Target, a quinol monooxygenase from Bacillota: MIKIVAKNYVKADKVKDYIELAKKLVIATNDKDAGCVHYQLYQDTKDPQVLTFLEEWESEEHLKQHMEAEHFKEMVPALSKFQEKPGELNIYRVAE

Starting nanobody, numbered sequentially along the chain: EVQLVESGGGLVQAGGSLRLSCVASGINLSRNLMAWYRQPPGNERDWVATIFLKLTVYADSVKGRFTVSRDNAKNTLYLQMNSLEPEDTATYYCWDMNAYIWGQGTLVTVSS

This is the structural model for those sequences.
């Protein structure tokens, strides 16, 4: 099991547009991508410009298939245009 | 300052090979989602390949001919292009999802 935290810093005047597009990605990922355990967009309660994807995948192979999907290849680059600075991508496994 | 600089493009005969490089400065590529895109003359940018950690994925049109790799010590992303076809003619761009930046591009021309 792989957990991903993808934190994004969105331009103040683009927050609504970002959320609208990102929700389409969330719906498509949950509908079409095998091994998707959790995939959702969250907004920081203190800073509305901080939008974070929290993801869980059953395996690296399922994550690979997600990255091959048309919705990923189209929407992920499109979302990047709304960001004001580099995001943070963190990957976790269950602590042993 | 964060920069991506592509190099290694040029003119090559069909069936030939080229290796493209993308050197990063101001960021560490080892943990980033990195991709190669290409823009054929007069067309939009098309996705070519993505690398994330040890995972690599390719567009169907290049699968089996192109290999994306990374040298963490040199902070450099590579695209090895084999069995080149005229349809591979494009400006090739390196993209860093985490930094949301593109390189300036390197032109590849494949003659028949």
């Amino acid at each position: 099991m792989i957990k991903i935290v993808a934190k994004n810093y969105v331009k103040a005047d683009k927050v609504k547009d970002y959320i609208e597009l990102a929700k389409k990605l969330v719906i498509a990922t949950n509908d079409k991508d095998a091994g998707c355990v959790h995939y959702q967009l969250y907004q920081d309660t203190k800073d509305p410009q901080v939008l974070t994807f929290l993801e869980e995948w059953e395996s690296e192979e399922h994550l690979k298939q997600h990255m091959e999907a048309e919705h990923f290849k189209e929407m992920v680059p499109a979302l990047s245009k709304f960001q004001e600075k580099p995001g943070e991508l963190n990957i976790y496994r269950v602590a042993e | 300052e964060v920069q991506l600089v592509e190099s290694g493009g040029g003119l090559v005969q069909a069936g030939g090979s080229l290796r493209l490089s993308c050197v990063a400065s101001g960021i560490n590529l080892s943990r980033n989602l990195m991709a190669w895109y290409r823009q054929p003359p007069g067309n939009e940018r098309d996705w070519v390949a993505t690398i994330f950690l040890k995972l690599t994925v390719y567009a169907d049109s290049v699968k089996g001919r192109f290999t994306v790799s990374r040298d963490n010590a040199k902070n450099t992303l590579y695209l090895q292009m084999n069995s080149l076809e005229p349809e591979d003619t494009a400006t090739y761009y390196c993209w860093d999802m985490n930094a949301y930046i593109w390189g300036q591009g390197t032109l590849v021309t494949v003659s028949s």

All structures and binding changes here are computed predictions, not laboratory measurements.

## Step 1: F52L+L55I+N98Q

Does the F52L+L55I+N98Q variant gain or lose affinity compared with the starting nanobody?

Prediction: It gains a great deal and becomes the parent sequence. In CDR2, L52 keeps target M67 and I91 but gives up L63 and L89, while I55 adds target K64 to its contacts with L63 and M67. In CDR3, Q98 preserves a backbone hydrogen bond with target G87 and also rests against G87 and L89. Aliphatic side chains may fit this largely hydrophobic patch well, but no single mutation can take the credit.

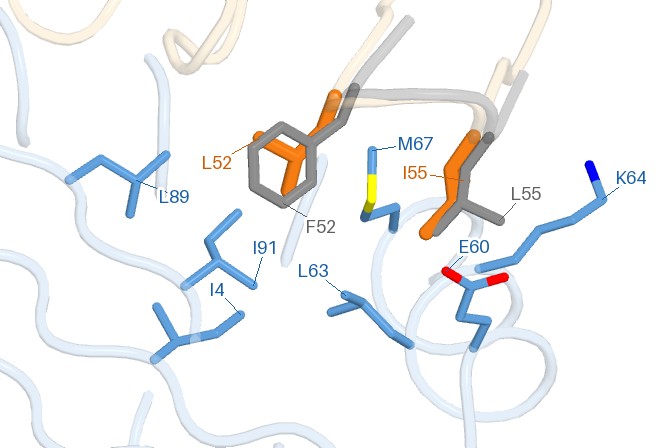
F52L and L55I near target L63, K64, M67 and I91, with old side chains gray, new ones orange and target residues blue. The close-ups each come from a single predicted structure, whose polar contacts are dashed; the text goes by what most predictions agree on, which may be fewer bonds.

## Step 2: L52F+K54R

Can L52F+K54R out-bind the parent sequence?

Prediction: No, it falls far short. Restoring F52 in CDR2 recovers contact with target L89, and R54, like the lysine, only grazes target E60. Binder Q98 loses its hydrogen bond and packing with target G87, suggesting that the larger ring may displace CDR3.

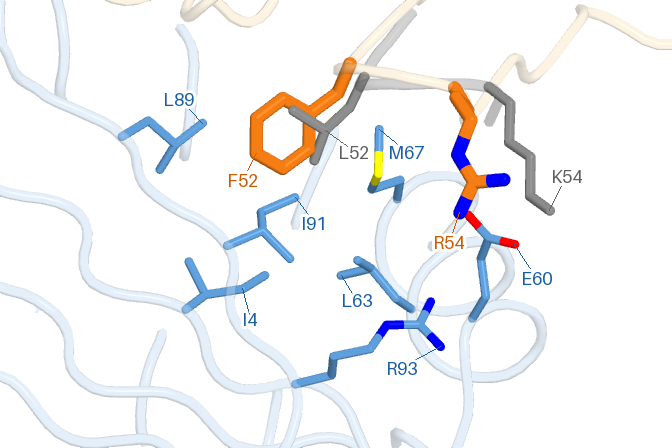
L52F and K54R near target E60, M67, L89 and I91.

## Step 3: R31S+V57S

Would R31S+V57S disrupt binding?

Prediction: Yes, severely. In CDR1, R31 hydrogen-bonds to the backbone of target I91, whereas serine only brushes L89. In CDR2, S57 keeps target E68 but loses M67, a nonpolar partner better suited to valine. Either loss could contribute.

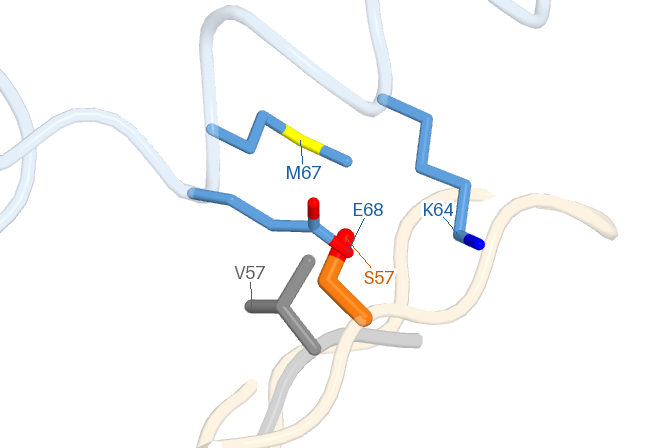
V57S beside target M67 and E68.

## Step 4: L33I+T56R+Q98I

How does L33I+T56R+Q98I affect the thermodynamic favourability of binding?

Prediction: It goes down. CDR1 residue 33 shifts from target F72 to L89, and CDR2 residue 56 loses its backbone hydrogen bond to target K64, where arginine also brings a like charge. I98 keeps the earlier contacts and adds target E88 and a backbone hydrogen bond to Q83, apparently without offsetting the losses.

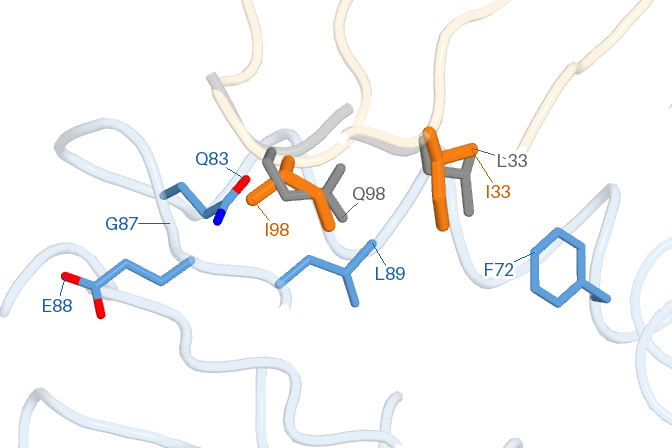
Q98I and L33I with target F72, Q83, G87 and L89.

## Step 5: L33R+Y100G

Does L33R+Y100G render the binder less effective?

Prediction: Yes, less effective. R33 trades target F72 for L89 and a salt bridge with target E55. In CDR3, Y100 lies along target Q83 to P86 and hydrogen-bonds to the E84 backbone, while glycine scarcely reaches S80 and Q83. Binder M97 picks up target F72, but Q98 stops packing against G87. The new charge pair seems insufficient compensation.

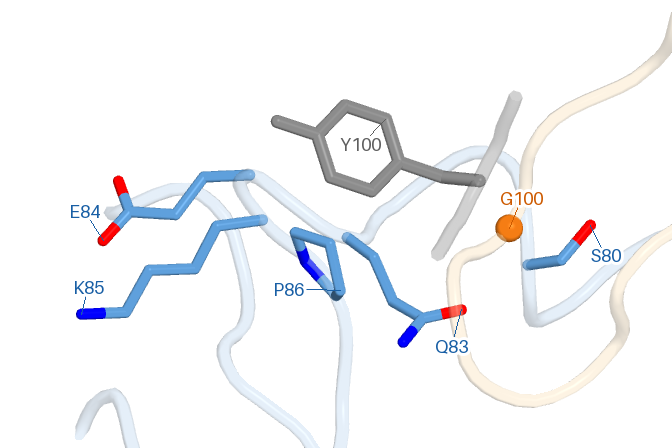
Y100G beside target S80 and Q83 to P86.

## Step 6: L52H+W95S+Y100R

Does the L52H+W95S+Y100R variant gain or lose affinity?

Prediction: It loses heavily. No reliable binding pose emerges, so the new contacts are unknown. The mutations replace the leucine against target M67 and I91 with a polar ring, shrink a CDR3 tryptophan near target S80, and put a charge in place of the tyrosine along target Q83 to P86.

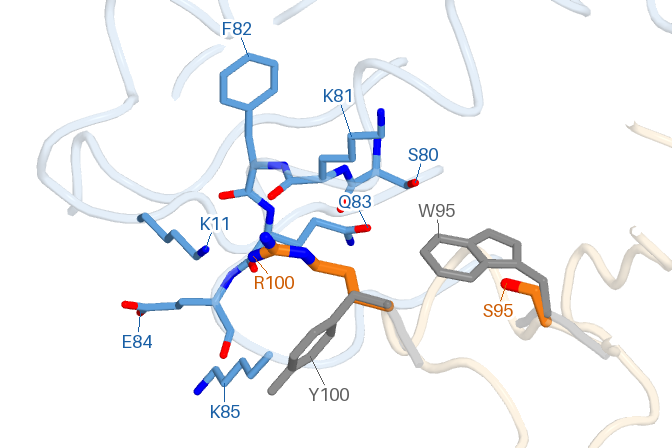
Y100R and W95S laid onto the parent's pose, near target S80, Q83 and K85.

## Step 7: V57A

Can V57A out-bind the parent sequence?

Prediction: No, it falls short. Alanine still meets target E68 but no longer reaches M67. This lone mutation suggests that valine's nonpolar branches matter for covering the methionine, a contact serine also loses in step 3.

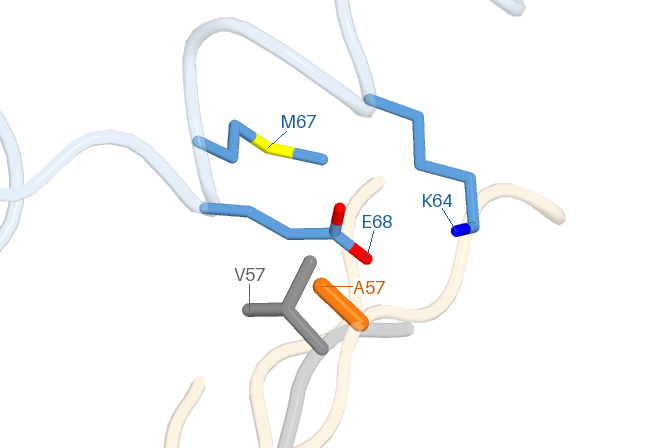
V57A beside target K64, M67 and E68.

## Step 8: R31Y+T50N+T56S

Would R31Y+T50N+T56S disrupt binding?

Prediction: Yes, badly. Y31 gives up the hydrogen bond to target I91, and S56 loses the backbone bond to target K64. In CDR2, N50 skims target M67, as threonine does, and also F72. The two missing bonds are a plausible cause.

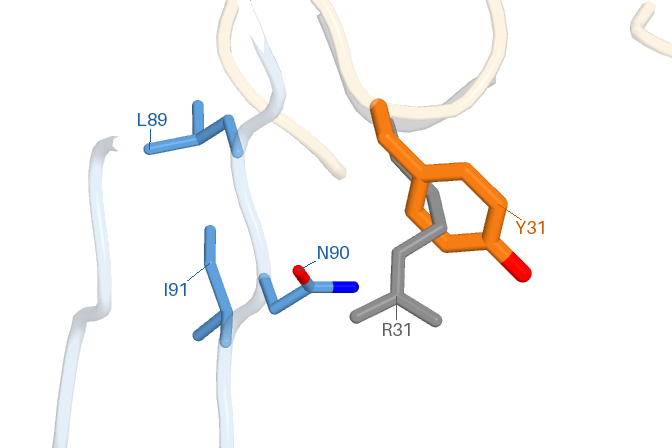
R31Y near target L89, N90 and I91.

## Step 9: L33M+L52G

What does L33M+L52G do to the favourability of binding?

Prediction: It drops sharply, and the complex cannot be placed with confidence. In the parent sequence, L33 meets target F72 and L52 covers target M67 and I91. Methionine remains hydrophobic, but glycine may leave a cavity and loosen CDR2.

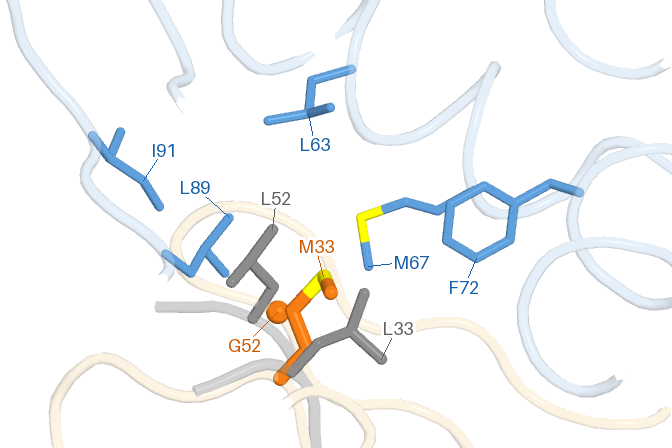
L33M and L52G laid onto the parent's pose, near target M67, F72 and I91.

## Step 10: N32S+I55R

Does N32S+I55R make the binder less effective?

Prediction: Yes, much less, with no dependable pose. N32 in CDR1 has no stable target contact, whereas I55 nestles against target L63, K64 and M67. Arginine's charge probably suits neither the nonpolar side chains nor the lysine, though N32S could also alter its own loop.

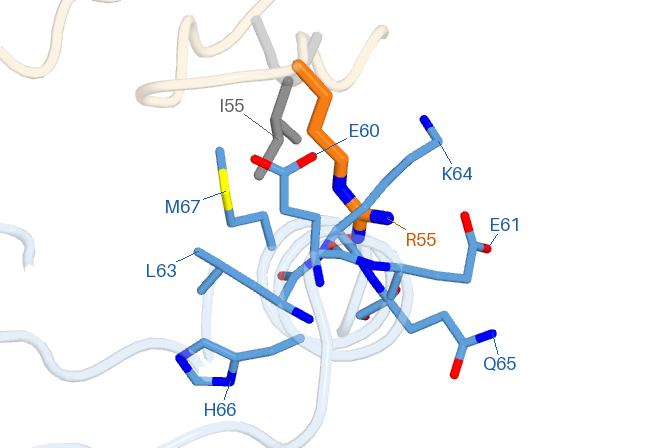
I55R laid onto the parent's pose, near target L63, K64 and M67.

## Step 11: T56W+W95T

Does the T56W+W95T variant gain or lose affinity?

Prediction: It loses affinity. W56 lacks the backbone hydrogen bond to target K64, and T95 loses tryptophan's light touch on target S80. Binder M97, Q98 and I101 gain contacts with target P77, N8 and P86 respectively, seemingly too little in return.

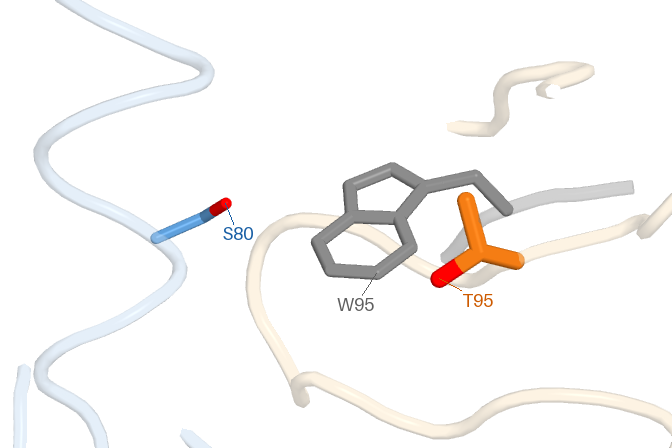
W95T near target S80.

## Step 12: R31F+I55M

Can R31F+I55M bind more tightly than the parent sequence?

Prediction: No, it binds more weakly. The F31 ring cannot supply the hydrogen bond to target I91. M55 keeps target L63 but exchanges K64 and M67 for E60, so a flexible chain may fill this spot less well than branched isoleucine.

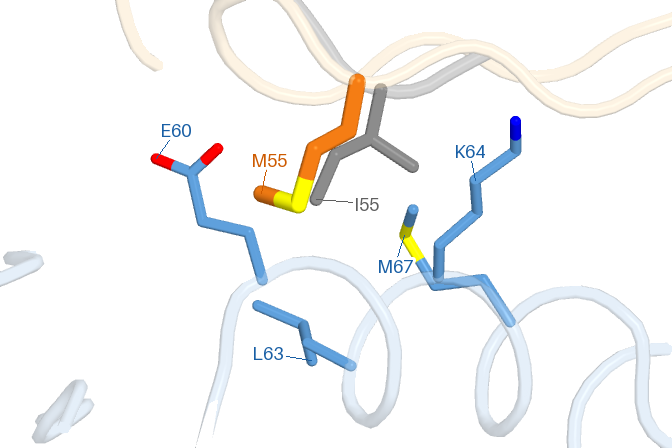
I55M among target E60, L63, K64 and M67.

## Step 13: L52M+I55E

Would L52M+I55E disrupt binding?

Prediction: Yes, greatly, leaving no trustworthy pose. Both original side chains lie against target M67. Methionine keeps position 52 nonpolar, but glutamate at 55 would bring a charge beside target L63 and M67, which may be costly despite the nearby K64.

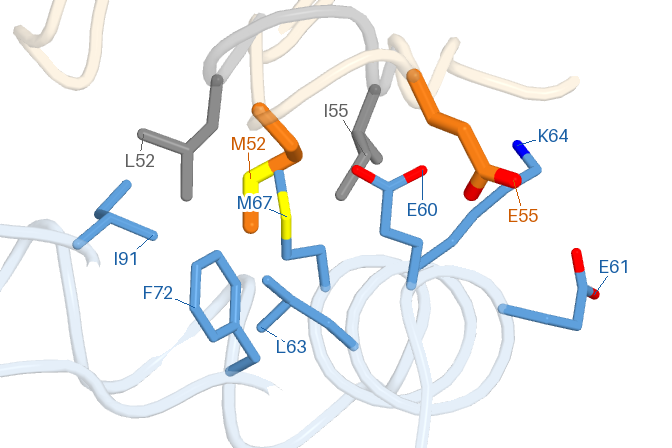
L52M and I55E laid onto the parent's pose, near target L63, K64, M67 and I91.

## Step 14: A99N

How is the favourability of binding affected by A99N?

Prediction: It is essentially unaffected, and the parent sequence stays. Either CDR3 side chain rests on target P86. Binder M97 gains target P77 and a backbone hydrogen bond to S80, while Q98 loses its packing and backbone pairing with target G87 but forms another hydrogen bond there. These shifts appear to cancel.

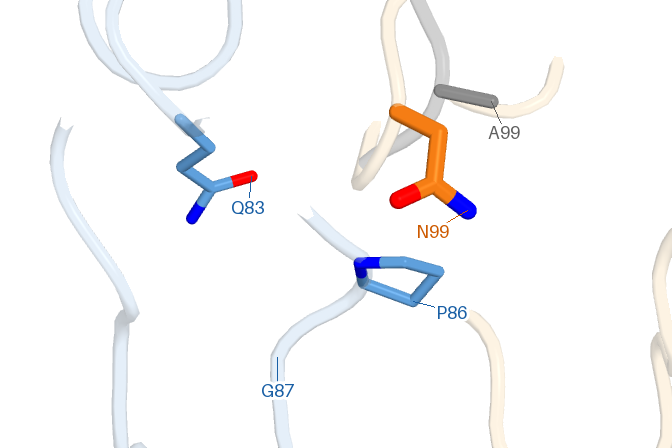
A99N near target Q83, P86 and G87, with the parent laid onto the new pose.

## Step 15: N32D+L53T+I55E

Does N32D+L53T+I55E render the binder less effective?

Prediction: Yes, far less, and its placement is uncertain. D32 adds a charge at a position without stable target contact, T53 shortens the CDR2 side chain against target I91, and E55 replaces the isoleucine on target L63 and M67. Every charged residue tried at 55 accompanies a large loss, though always alongside other mutations.

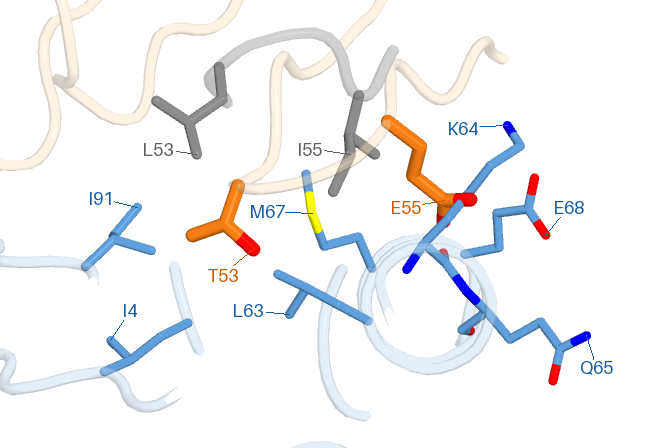
I55E and L53T laid onto the parent's pose, near target L63, M67 and I91.

## Step 16: M97N

Does the M97N variant gain or lose affinity?

Prediction: It gains substantially and becomes the parent sequence. In CDR3, methionine presses against target V76, whereas asparagine only lightly touches V76, P77, S80 and Q83. The contacts do not explain the gain, although a shorter, polar side chain might let the loop settle more comfortably.

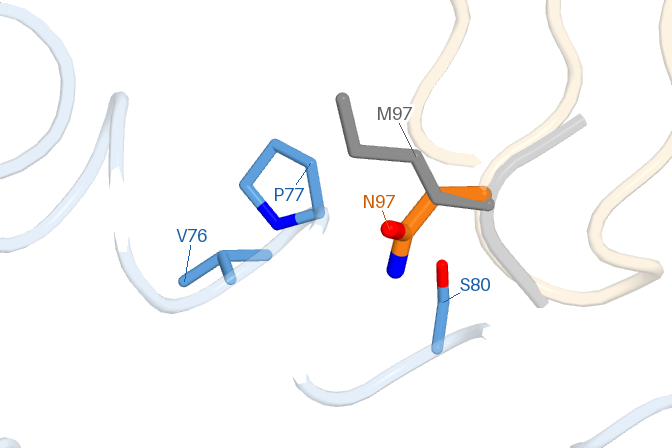
M97N beside target V76, P77 and S80.

## Step 17: K54H+Y100N

Can K54H+Y100N out-bind this parent sequence?

Prediction: Yes, it can, and both mutations are carried forward. Neither lysine nor histidine at 54 holds a stable target contact. Y100, now lying against target S80 and K81, gives way to an asparagine that keeps S80 and hydrogen-bonds to it. An amide suits serine and may explain the gain, but K54H could contribute.

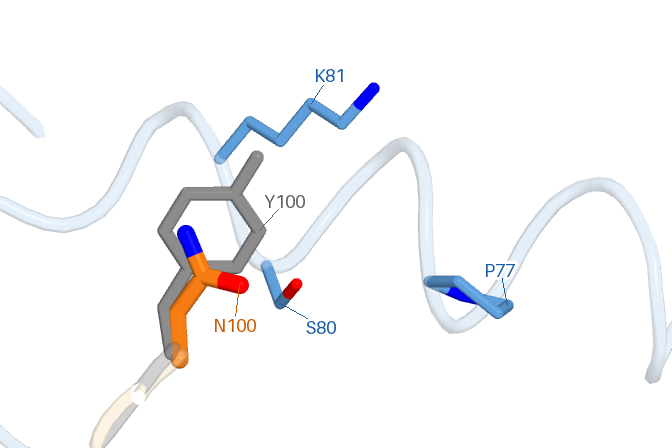
Y100N beside target P77, S80 and K81.

## Step 18: R31N

Would R31N disrupt binding?

Prediction: No, binding looks undisturbed, and R31 is kept. In this parent sequence, arginine hydrogen-bonds to target N90, while asparagine just brushes L89 and I91. That bond appears dispensable, which cautions against blaming the earlier losses on position 31 alone.

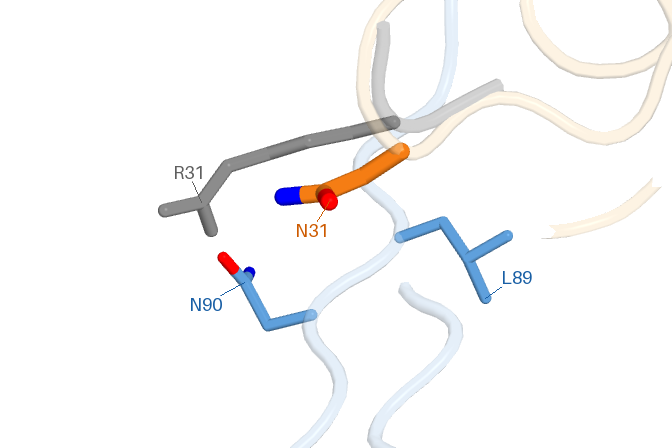
R31N near target L89 and N90.

## What the target wants

The best design comes from step 17. It carries F52L+K54H+L55I+M97N+N98Q+Y100N and is predicted to bind far better than the start, with a confidently modelled interface.

Final sequence: EVQLVESGGGLVQAGGSLRLSCVASGINLSRNLMAWYRQPPGNERDWVATILLHITVYADSVKGRFTVSRDNAKNTLYLQMNSLEPEDTATYYCWDNQANIWGQGTLVTVSS

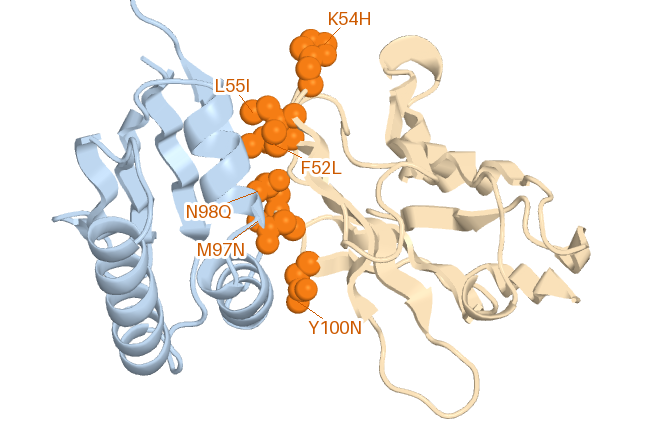
The final complex, with the target pale blue, the binder pale orange and side chains that differ from the start as orange spheres.

The predictions favor aliphatic CDR2 side chains over target L63, M67 and I91: leucine at binder positions 52 and 53, isoleucine at 55 and valine at 57. Around them, binder L33 meets target F72, framework W47 meets K73, and T56 makes a backbone hydrogen bond to K64.

In CDR3, they favor compact amides at binder 97 and 100 near target S80, with M97N the only mutation shown to help alone. Binder Q98 pairs with the backbone of target G87 and rests on L89, while W95 touches target P77. Positions 31 and 99 tolerate asparagine.

The predictions disfavor shrinking binder V57. With less certainty, since these mutations come in combinations, they also disfavor charge at 55, a ring or glycine at 52, and replacing L33, T56 or W95.